# Tuning a minibinder against a Knr4/Smi1-like protein

The surface this binder covers has two parts: a helical patch rich in aromatic and aliphatic side chains, and a more polar stretch of loops and strands. It belongs to a Knr4/Smi1-like domain-containing protein from Rhizobiaceae.

Target sequence: MIKELEQLIDLDHEGELSSLKPASDSDVVTIAALYPGISKRYLEFIREVGTGSTTRGFNIYEPEPARLIEQHSSFQIYQSDFHRKLFGRRPDGDVIPADAITIADTGASWRYCLCPSFGEAVFCLDMAGPTFETVSESFLSFVADTVLLNGLK

Starting minibinder, 68 residues: SNYYEIPSLEEQAEFKEKALKFAKENIDDMKNPNAEDYKEMIKHIRFFFQESPQTPEEILADWVKEVQ

Predicted structure:
Amino acid sequence: MIKELEQLIDLDHEGELSSLKPASDSDVVTIAALYPGISKRYLEFIREVGTGSTTRGFNIYEPEPARLIEQHSSFQIYQSDFHRKLFGRRPDGDVIPADAITIADTGASWRYCLCPSFGEAVFCLDMAGPTFETVSESFLSFVADTVLLNGLK
Amino acid sequence: SNYYEIPSLEEQAEFKEKALKFAKENIDDMKNPNAEDYKEMIKHIRFFFQESPQTPEEILADWVKEVQ
Repeated sequence: MIKELEQLIDLDHEGELSSLKPASDSDVVTIAALYPGISKRYLEFIREVGTGSTTRGFNIYEPEPARLIEQHSSFQIYQSDFHRKLFGRRPDGDVIPADAITIADTGASWRYCLCPSFGEAVFCLDMAGPTFETVSESFLSFVADTVLLNGLK
Repeated sequence: SNYYEIPSLEEQAEFKEKALKFAKENIDDMKNPNAEDYKEMIKHIRFFFQESPQTPEEILADWVKEVQ
């Protein structure tokens, strides 16, 4: 277990990560093969700590292509012409990188993503924008600052 | 994967603010169930207020009263 991850686990004073279930080594190997260049910090986290819902309801899961969200009815609402009438003009172009993968959410209209071509950074895909913006420099910083209660500022 | 599609209270409040403005500016359509914008507004209300005990049509009717 890497030292940065040990320090993160020590920050979890409320045991919020205790509900997560570690991924098997074979699952981690499969994920790494599916998404070349995926964050090693994320892989280490799901192997040692796991996936599932934290005790406060933060969902951390195995990756899926971020563009699968385009098949959801919520995406159709946010991208409709009527939504544009209510909220104004949307930016031109496609904001979702082709290699973006979703790995966490709280059930809101946004999804947290990795993007292997951009290294270790964590992004927020907000369907309401739509926007795709950096929210953390690494997955472990993301967990410390956004997922854990003690890391929230 | 665990995927939740329930808008937050903040998102619901922002949607309501925009919807009230639109309804005030388009009041005749918001009273006409055959109007395209009425139907689209109903779809939006259904999504953003999916946990409400009121129907989307009841919610819209209340909002129309609010902005008249």

All structures here, and all verdicts on binding, are computed rather than measured. Each step alters the parent, meaning the best design so far, and substitutions carry forward only when the variant becomes the new parent.

## The helical patch and the polar loops

Step 1. Binder Lys18, in helix 1, rests on target Leu86 and Phe87, and binder Glu40, in helix 3, on target Phe82. Is predicted binding diminished in the Lys18Glu + Glu40Asp variant?

Prediction: No, it is undiminished, and the parent stays. Both new residues keep the same partners, and binder Lys43 now meets target Ile77. These contacts seem to tolerate a reversed charge and a shorter chain.

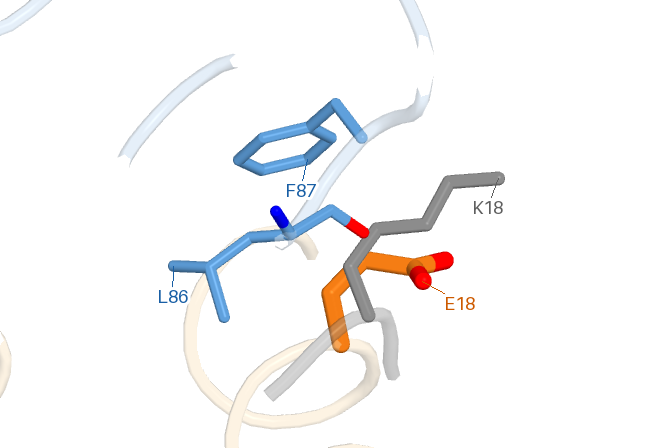
Lys18Glu beside target Leu86 and Phe87, with the old side chain gray, the new one orange and target residues blue. Dashes in these pictures mark polar contacts in a single prediction; only those that persist from model to model count as bonds in the text.

Step 2. Binder Glu5, in the N-terminal loop, grazes target His72, Ser74, Gly107 and Arg111, while binder Glu11 hydrogen-bonds to target Ser109. If Glu5Asp + Glu11Arg were the only difference from the parent, would modelled binding remain the same?

Prediction: No, it would increase, making this the new parent. Asp5 hydrogen-bonds to target Ser74 and Ser109 and forms a salt bridge with Arg111, while binder Arg11 pairs with target Asp126. Either charge pair, or both, could explain the gain.

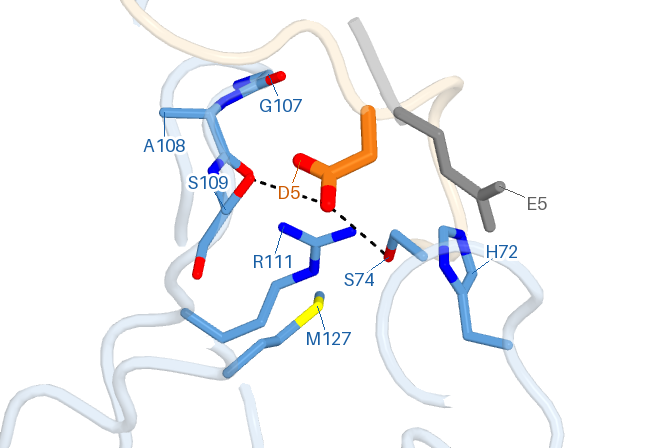
Glu5Asp among target residues including Ser74, Ser109 and Arg111.

Step 3. Binder Asp5 holds those polar contacts, and binder Phe22 lies against target Phe82, Lys85 and Leu86. Does Asp5Asn + Phe22Asn give better predicted affinity than the parent has?

Prediction: No, poorer affinity. Asn5 trades the salt bridge with target Arg111 for a hydrogen bond and loses its bonds to the serines; Asn22 reaches only target Leu86. Lost charge and lost aromatic surface may both contribute.

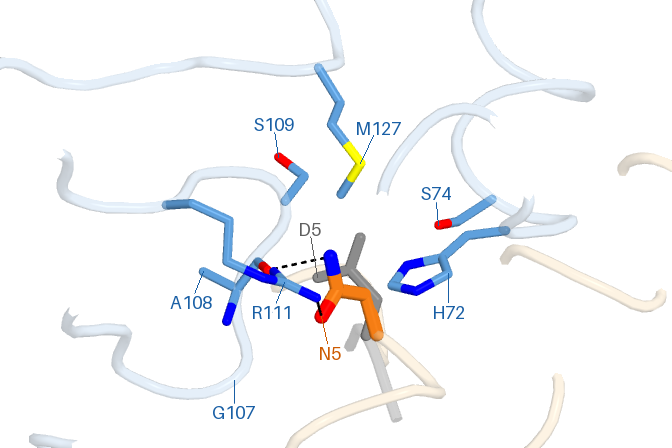
Asp5Asn near target Ser74, Ser109 and Arg111.

Step 4. Binder Ile6 has no persistent contact in this parent, and binder Glu14 touches target Phe87. Good or bad for computed binding: Ile6Lys + Glu14Ala?

Prediction: Good, and both carry forward. Lys6 makes a backbone hydrogen bond with target Gly107, as Ile6 does in the starting design. Ala14 still touches target Phe87, whose ring may prefer a methyl group to a carboxylate, though this step cannot separate the substitutions.

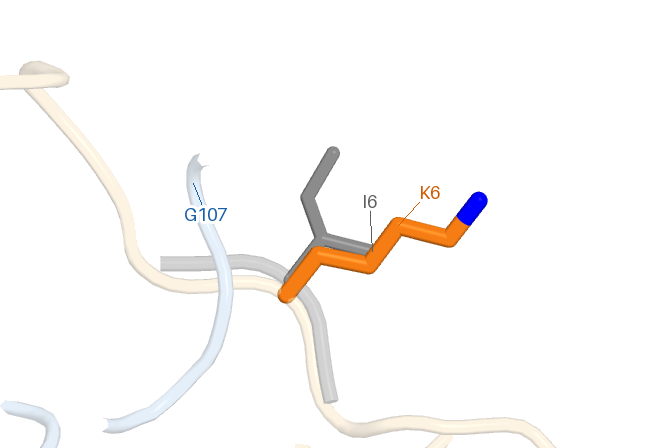
Ile6Lys beside target Gly107.

Step 5. Binder Asp5 now engages target Ser74, Arg111 and Met127, while binder Arg11 lies on target Trp110 and pairs with Asp126. Where does Asp5Glu + Arg11Lys stand relative to the parent in predicted binding?

Prediction: Behind it. Both new side chains hydrogen-bond to target Tyr78 and Ser109, and both salt bridges disappear. Since the charges are conserved, reach and shape probably matter.

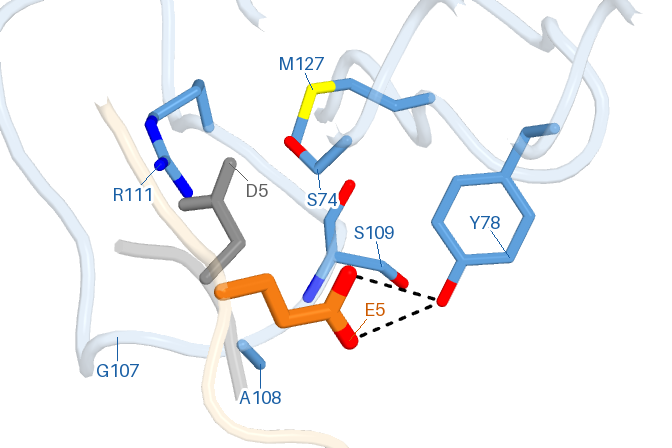
Asp5Glu with target Ser74, Tyr78, Ser109 and Arg111.

Step 6. Arg11Ile alone replaces the binder's contact with target Trp110 and Asp126. Is the variant expected to lose or gain affinity?

Prediction: It loses a great deal. Ile11 only brushes target Tyr78 and Ser109, and a new hydrogen bond from binder His44 to target Ser80 does not compensate. A short, uncharged side chain cannot make arginine's salt bridge, which likely explains the loss.

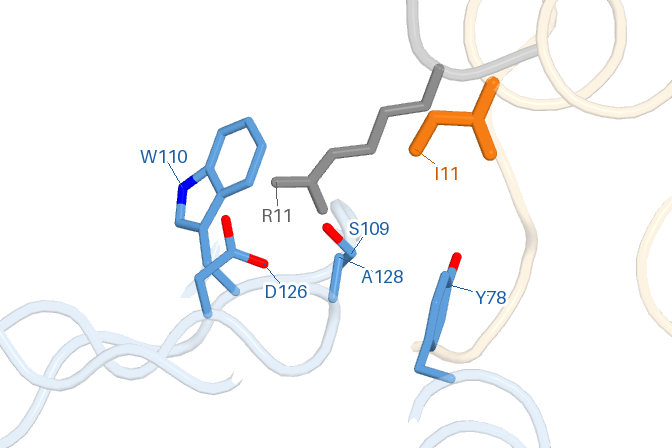
Arg11Ile with target Tyr78, Ser109, Trp110 and Asp126.

## Helix 3 and the binder's N-terminal loop

Step 7. Binder Asp29 has no lasting target contact; binder His44 sits against target Ile77, Phe82 and His83, hydrogen-bonding to the last. Is modelled binding diminished by Asp29Glu + His44Leu?

Prediction: No, it is about the same, and the parent stays. Glu29 also lacks a steady partner, Leu44 keeps the packing without the hydrogen bond, and binder Asp5 adds contact with target Ser109. Filling the space at 44 may matter more than polarity.

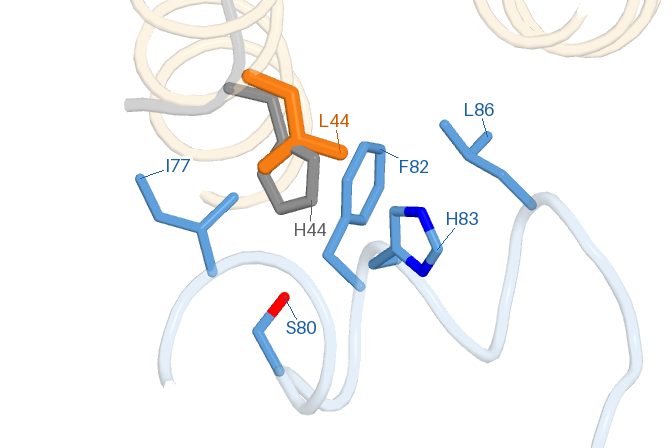
His44Leu against target Ile77, Phe82 and His83.

Step 8. Binder Glu40 leans on target Phe82. With Glu40Gln as the only difference, would predicted binding remain the same?

Prediction: Yes, and the substitution is not kept. Gln40 retains the contact, so the charge seems dispensable. Binder Tyr3 and Lys43 pick up target His72 and Ile77, respectively, without evident benefit.

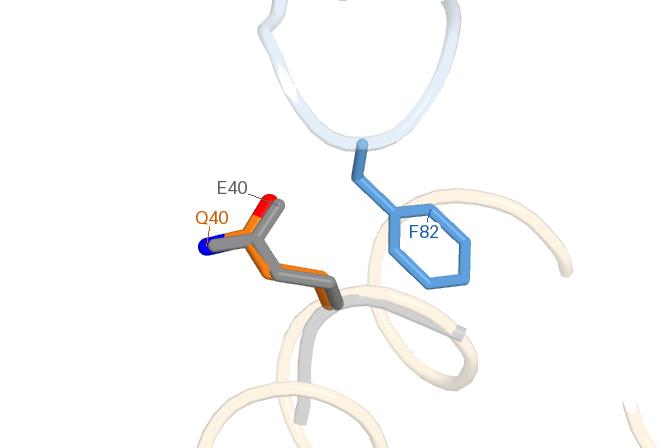
Glu40Gln beside target Phe82.

Step 9. Binder Ser1 just skims target Tyr61. Does Ser1Asn give better computed affinity?

Prediction: No, about equal affinity, so the parent stays. Asn1 finds no stable partner, suggesting that the chain's tip contributes little.

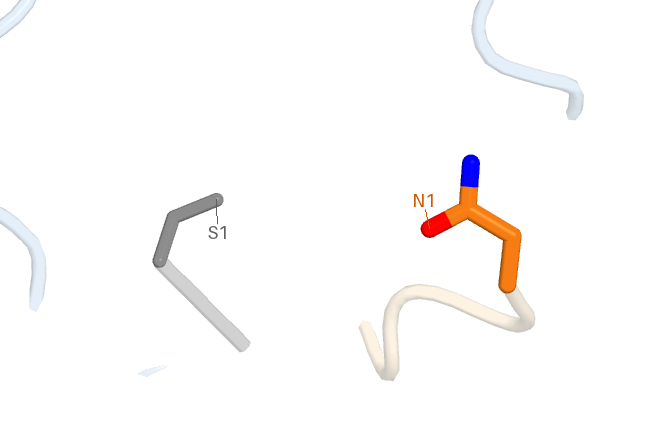
Ser1Asn, with the old binder laid onto the new pose and no target residue close enough to draw.

Step 10. Binder Asn2 grazes target Asp105, and binder Lys18 rests on target Leu86 and Phe87. Good or bad for predicted binding: Asn2Tyr + Lys18Glu?

Prediction: Neither, and the pair is not kept. Tyr2 hardly reaches target Arg111, binder Glu18 keeps lysine's partners, and binder Phe22 loses target Lys85. As in step 1, the carbon portion of either side chain at 18 probably supplies the packing.

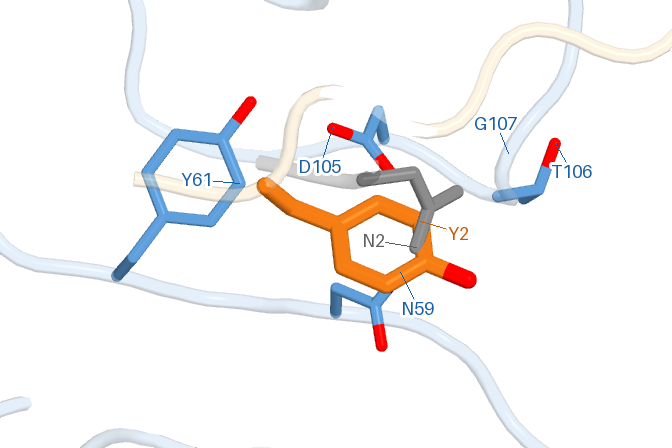
Asn2Tyr near target Asn59, Tyr61 and Asp105.

Step 11. Binder Asp5 bonds to target Ser74 and Arg111, and binder Phe15 touches target Leu86. Where does Asp5Pro + Phe15Arg stand in modelled binding?

Prediction: Far behind the parent. The variant cannot be placed reliably, so its contacts are unknown. Proline removes a carboxylate and constrains the loop, while arginine brings charge to a nonpolar patch; either could be responsible.

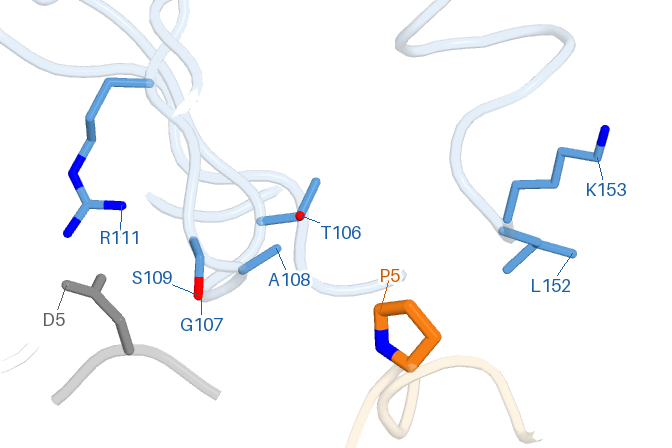
Asp5Pro, with the variant laid onto the parent's pose, near target Gly107, Ser109 and Arg111.

Step 12. Binder Lys6 bonds to target Gly107, backbone to backbone. Is Lys6Ile expected to lose or gain affinity?

Prediction: Neither, so lysine stays. Ile6 makes the same bond, which needs no particular side chain. This reversal points to Glu14Ala as the likelier source of the gain in step 4.

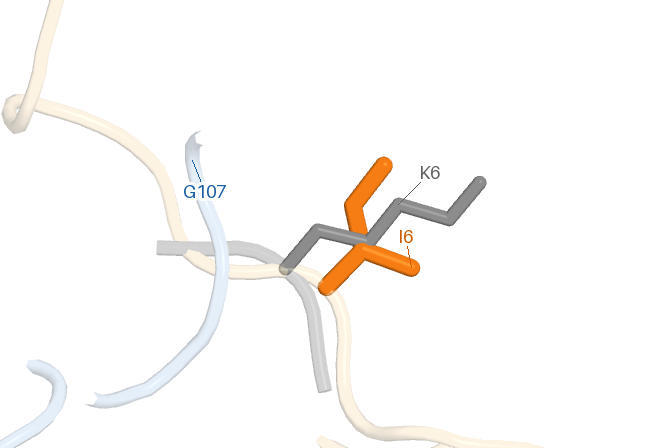
Lys6Ile beside target Gly107.

Step 13. Binder Glu40 contacts target Phe82. Is predicted binding diminished in the Glu40Arg variant?

Prediction: No, it is level with the parent, which stays. Arg40 keeps the contact, and binder Lys43 again meets target Ile77. Position 40 appears indifferent to the sign of its charge.

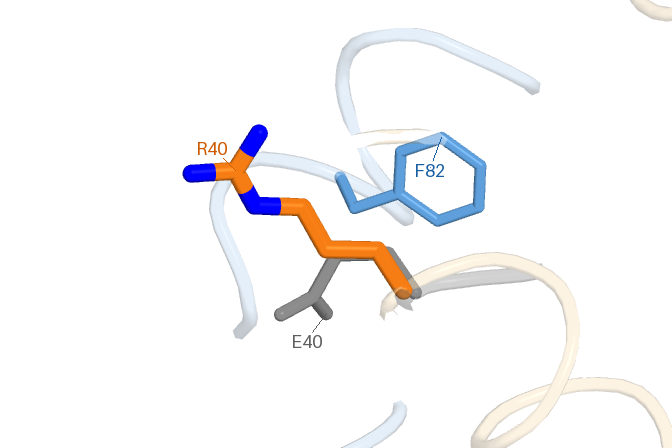
Glu40Arg beside target Phe82.

## Around the target's Phe87, Tyr78 and Ser109

Step 14. Binder Phe15 touches target Leu86, and binder Lys18 touches target Leu86 and Phe87. If Phe15Leu + Lys18Arg were the only difference, would computed binding remain the same?

Prediction: No, it would increase, and this becomes the parent. Leu15 settles against target Phe87, while binder Arg18 keeps lysine's packing and adds a hydrogen bond to the backbone of target Leu86. Binder Asp5 also gains a backbone hydrogen bond to target Ser109. Leucine's fit and arginine's reach may each help.

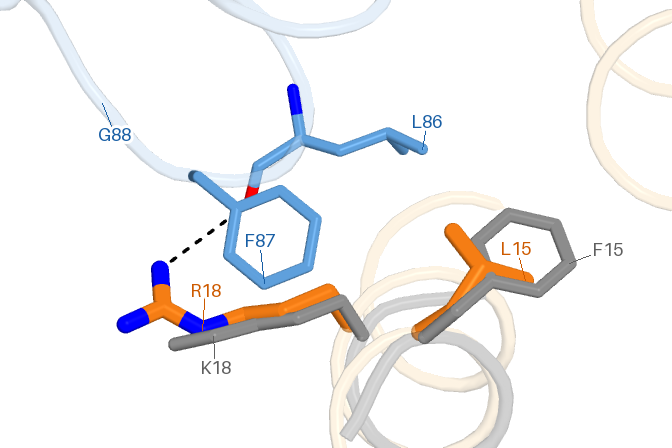
Phe15Leu + Lys18Arg with target Leu86, Phe87 and Gly88.

Step 15. Binder Asp5 engages target Ser74, Ser109, Arg111 and Met127, and binder Arg18 bonds to the backbone of target Leu86. Does Asp5Glu + Arg18Lys give better predicted affinity?

Prediction: No, poorer affinity. Glu5 keeps target Ser74 and Met127 but loses Ser109 and the Arg111 salt bridge; binder Lys18 packs without the hydrogen bond. Conserving charge again seems insufficient, though the cost cannot be assigned to one substitution.

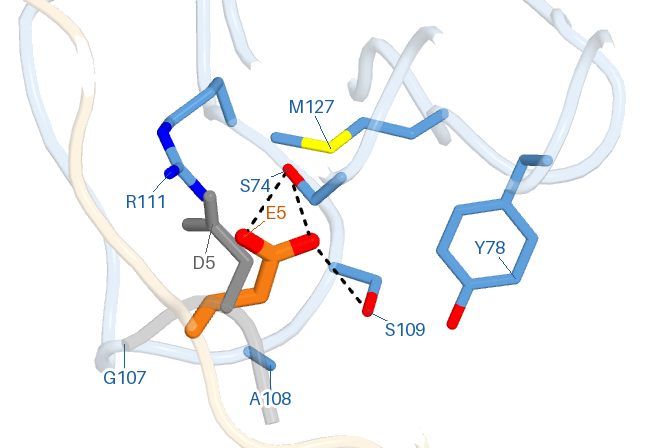
Asp5Glu with target Ser74, Ser109, Arg111 and Met127.

Step 16. Binder Glu40 touches target Phe82, and binder Phe48 lies against target Tyr78 and His83. Good or bad for modelled binding: Glu40Asn + Phe48Ile?

Prediction: Very bad. Asn40 keeps its contact, but Ile48 loses target His83. Binder Asp5 also loses its bonds to target Ser74, Ser109 and Arg111, although binder Arg11 gains one to that same Ser109. Given the tolerance of position 40, the missing ring at 48 is the likelier cause, but it is not tested alone.

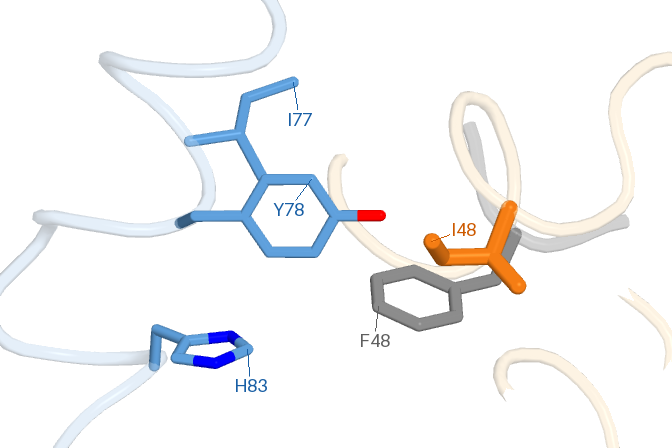
Phe48Ile with target Ile77, Tyr78 and His83.

Step 17. Binder Leu15 rests on target Phe87. Where does Leu15Val stand in predicted binding?

Prediction: Far behind the parent. Val15 still touches that ring, binder Asp5 loses its backbone bond to target Ser109, and binder Phe48 gains target Ile77. These contacts hardly explain so large a drop; valine's shorter reach and lower helix propensity may contribute.

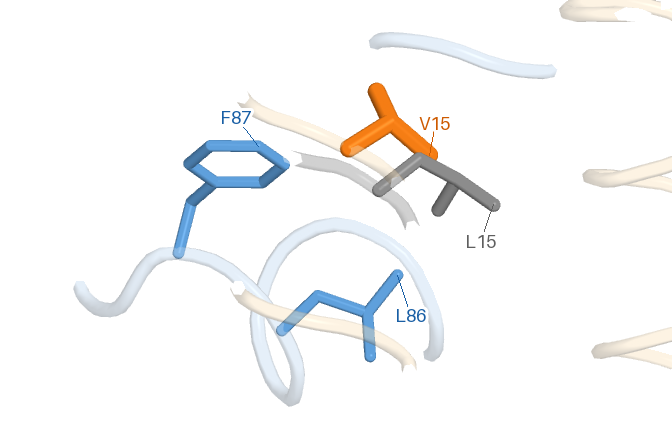
Leu15Val beside target Leu86 and Phe87.

Step 18. Binder Tyr4 lightly brushes target Gly107 and Ala108. Is Tyr4Arg expected to lose or gain affinity?

Prediction: It gains affinity and becomes the parent. Arg4 only grazes target Gly107, so its own contacts do not explain the result. Binder Lys6 gains a backbone hydrogen bond to target Ser109, suggesting a better-seated loop.

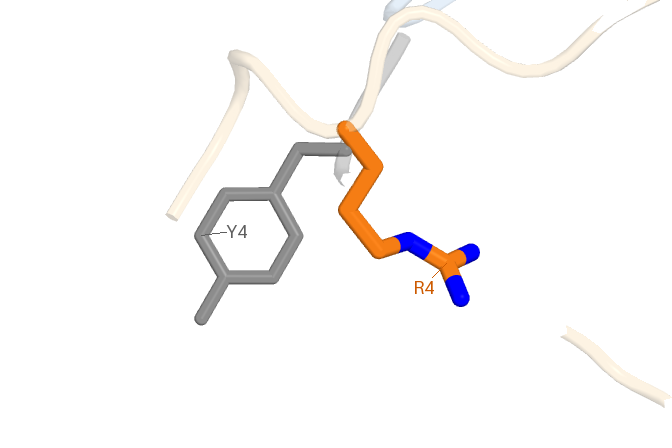
Tyr4Arg, with no target residue close enough to draw.

Step 19. Binder Ala14 sits against target Phe87. Is computed binding diminished in the Ala14Glu variant?

Prediction: Yes, diminished, so alanine stays. Glu14 still touches the ring, but binder Lys6 loses its backbone bond to target Ser109. Together with steps 4 and 12, this suggests that a small nonpolar residue suits the site better than an acid.

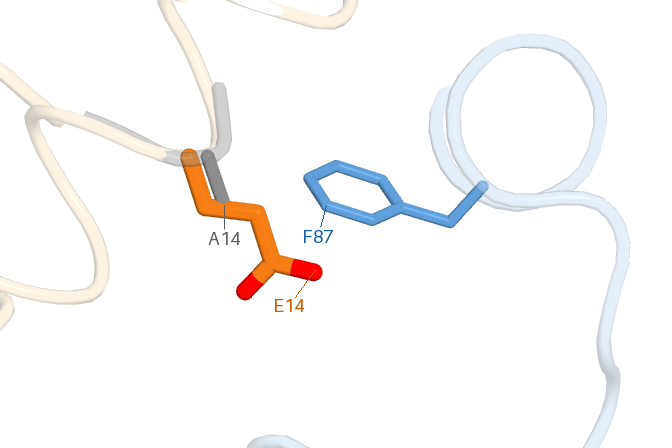
Ala14Glu beside target Phe87.

## The whole interface

The best design comes from step 18. It carries Tyr4Arg + Glu5Asp + Ile6Lys + Glu11Arg + Glu14Ala + Phe15Leu + Lys18Arg and is predicted to bind far better than the start, with a confidently modelled interface.

Final sequence: SNYRDKPSLERQAALKERALKFAKENIDDMKNPNAEDYKEMIKHIRFFFQESPQTPEEILADWVKEVQ

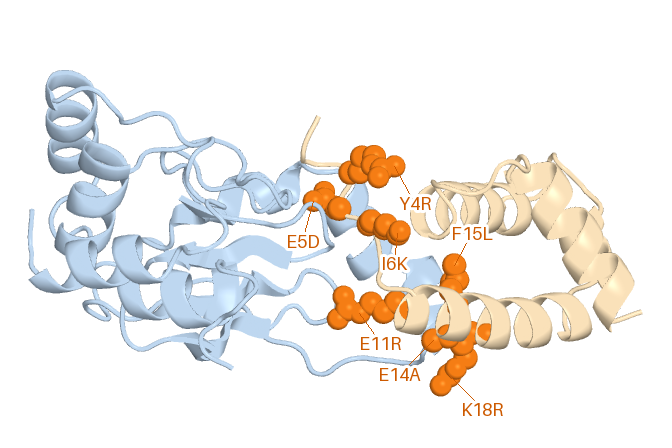
The final complex, with the target pale blue, the binder pale orange and side chains that differ from the start as orange spheres.

On the polar surface, the predictions favor charges of the appropriate length: binder Asp5 for target Arg111 and Ser74, and binder Arg11 for target Asp126. Arg11 has support from a single substitution, whereas Asp5 is only ever changed alongside another residue. Binder position 6 bonds through its backbone and accepts lysine or isoleucine. Arginine is favored over tyrosine at 4, perhaps indirectly.

Around target Leu86 and Phe87, the predictions favor a small Ala14, an aliphatic Leu15 and a hydrogen-bonding Arg18 on the binder. They also favor retaining the binder's rings at Phe22 and Phe48, though that evidence comes from paired substitutions. Binder Asp37, Met41 and Phe47 contact the helical patch too, but are untested. Positions 1, 2, 29, 40 and 44 accept changes with little predicted effect.

The predictions argue against isoleucine at binder position 11, glutamate at 14 and valine at 15, and every variant that gives up Asp5 falls behind. Against this target, even a swap that conserves charge or hydrophobicity can cost predicted affinity.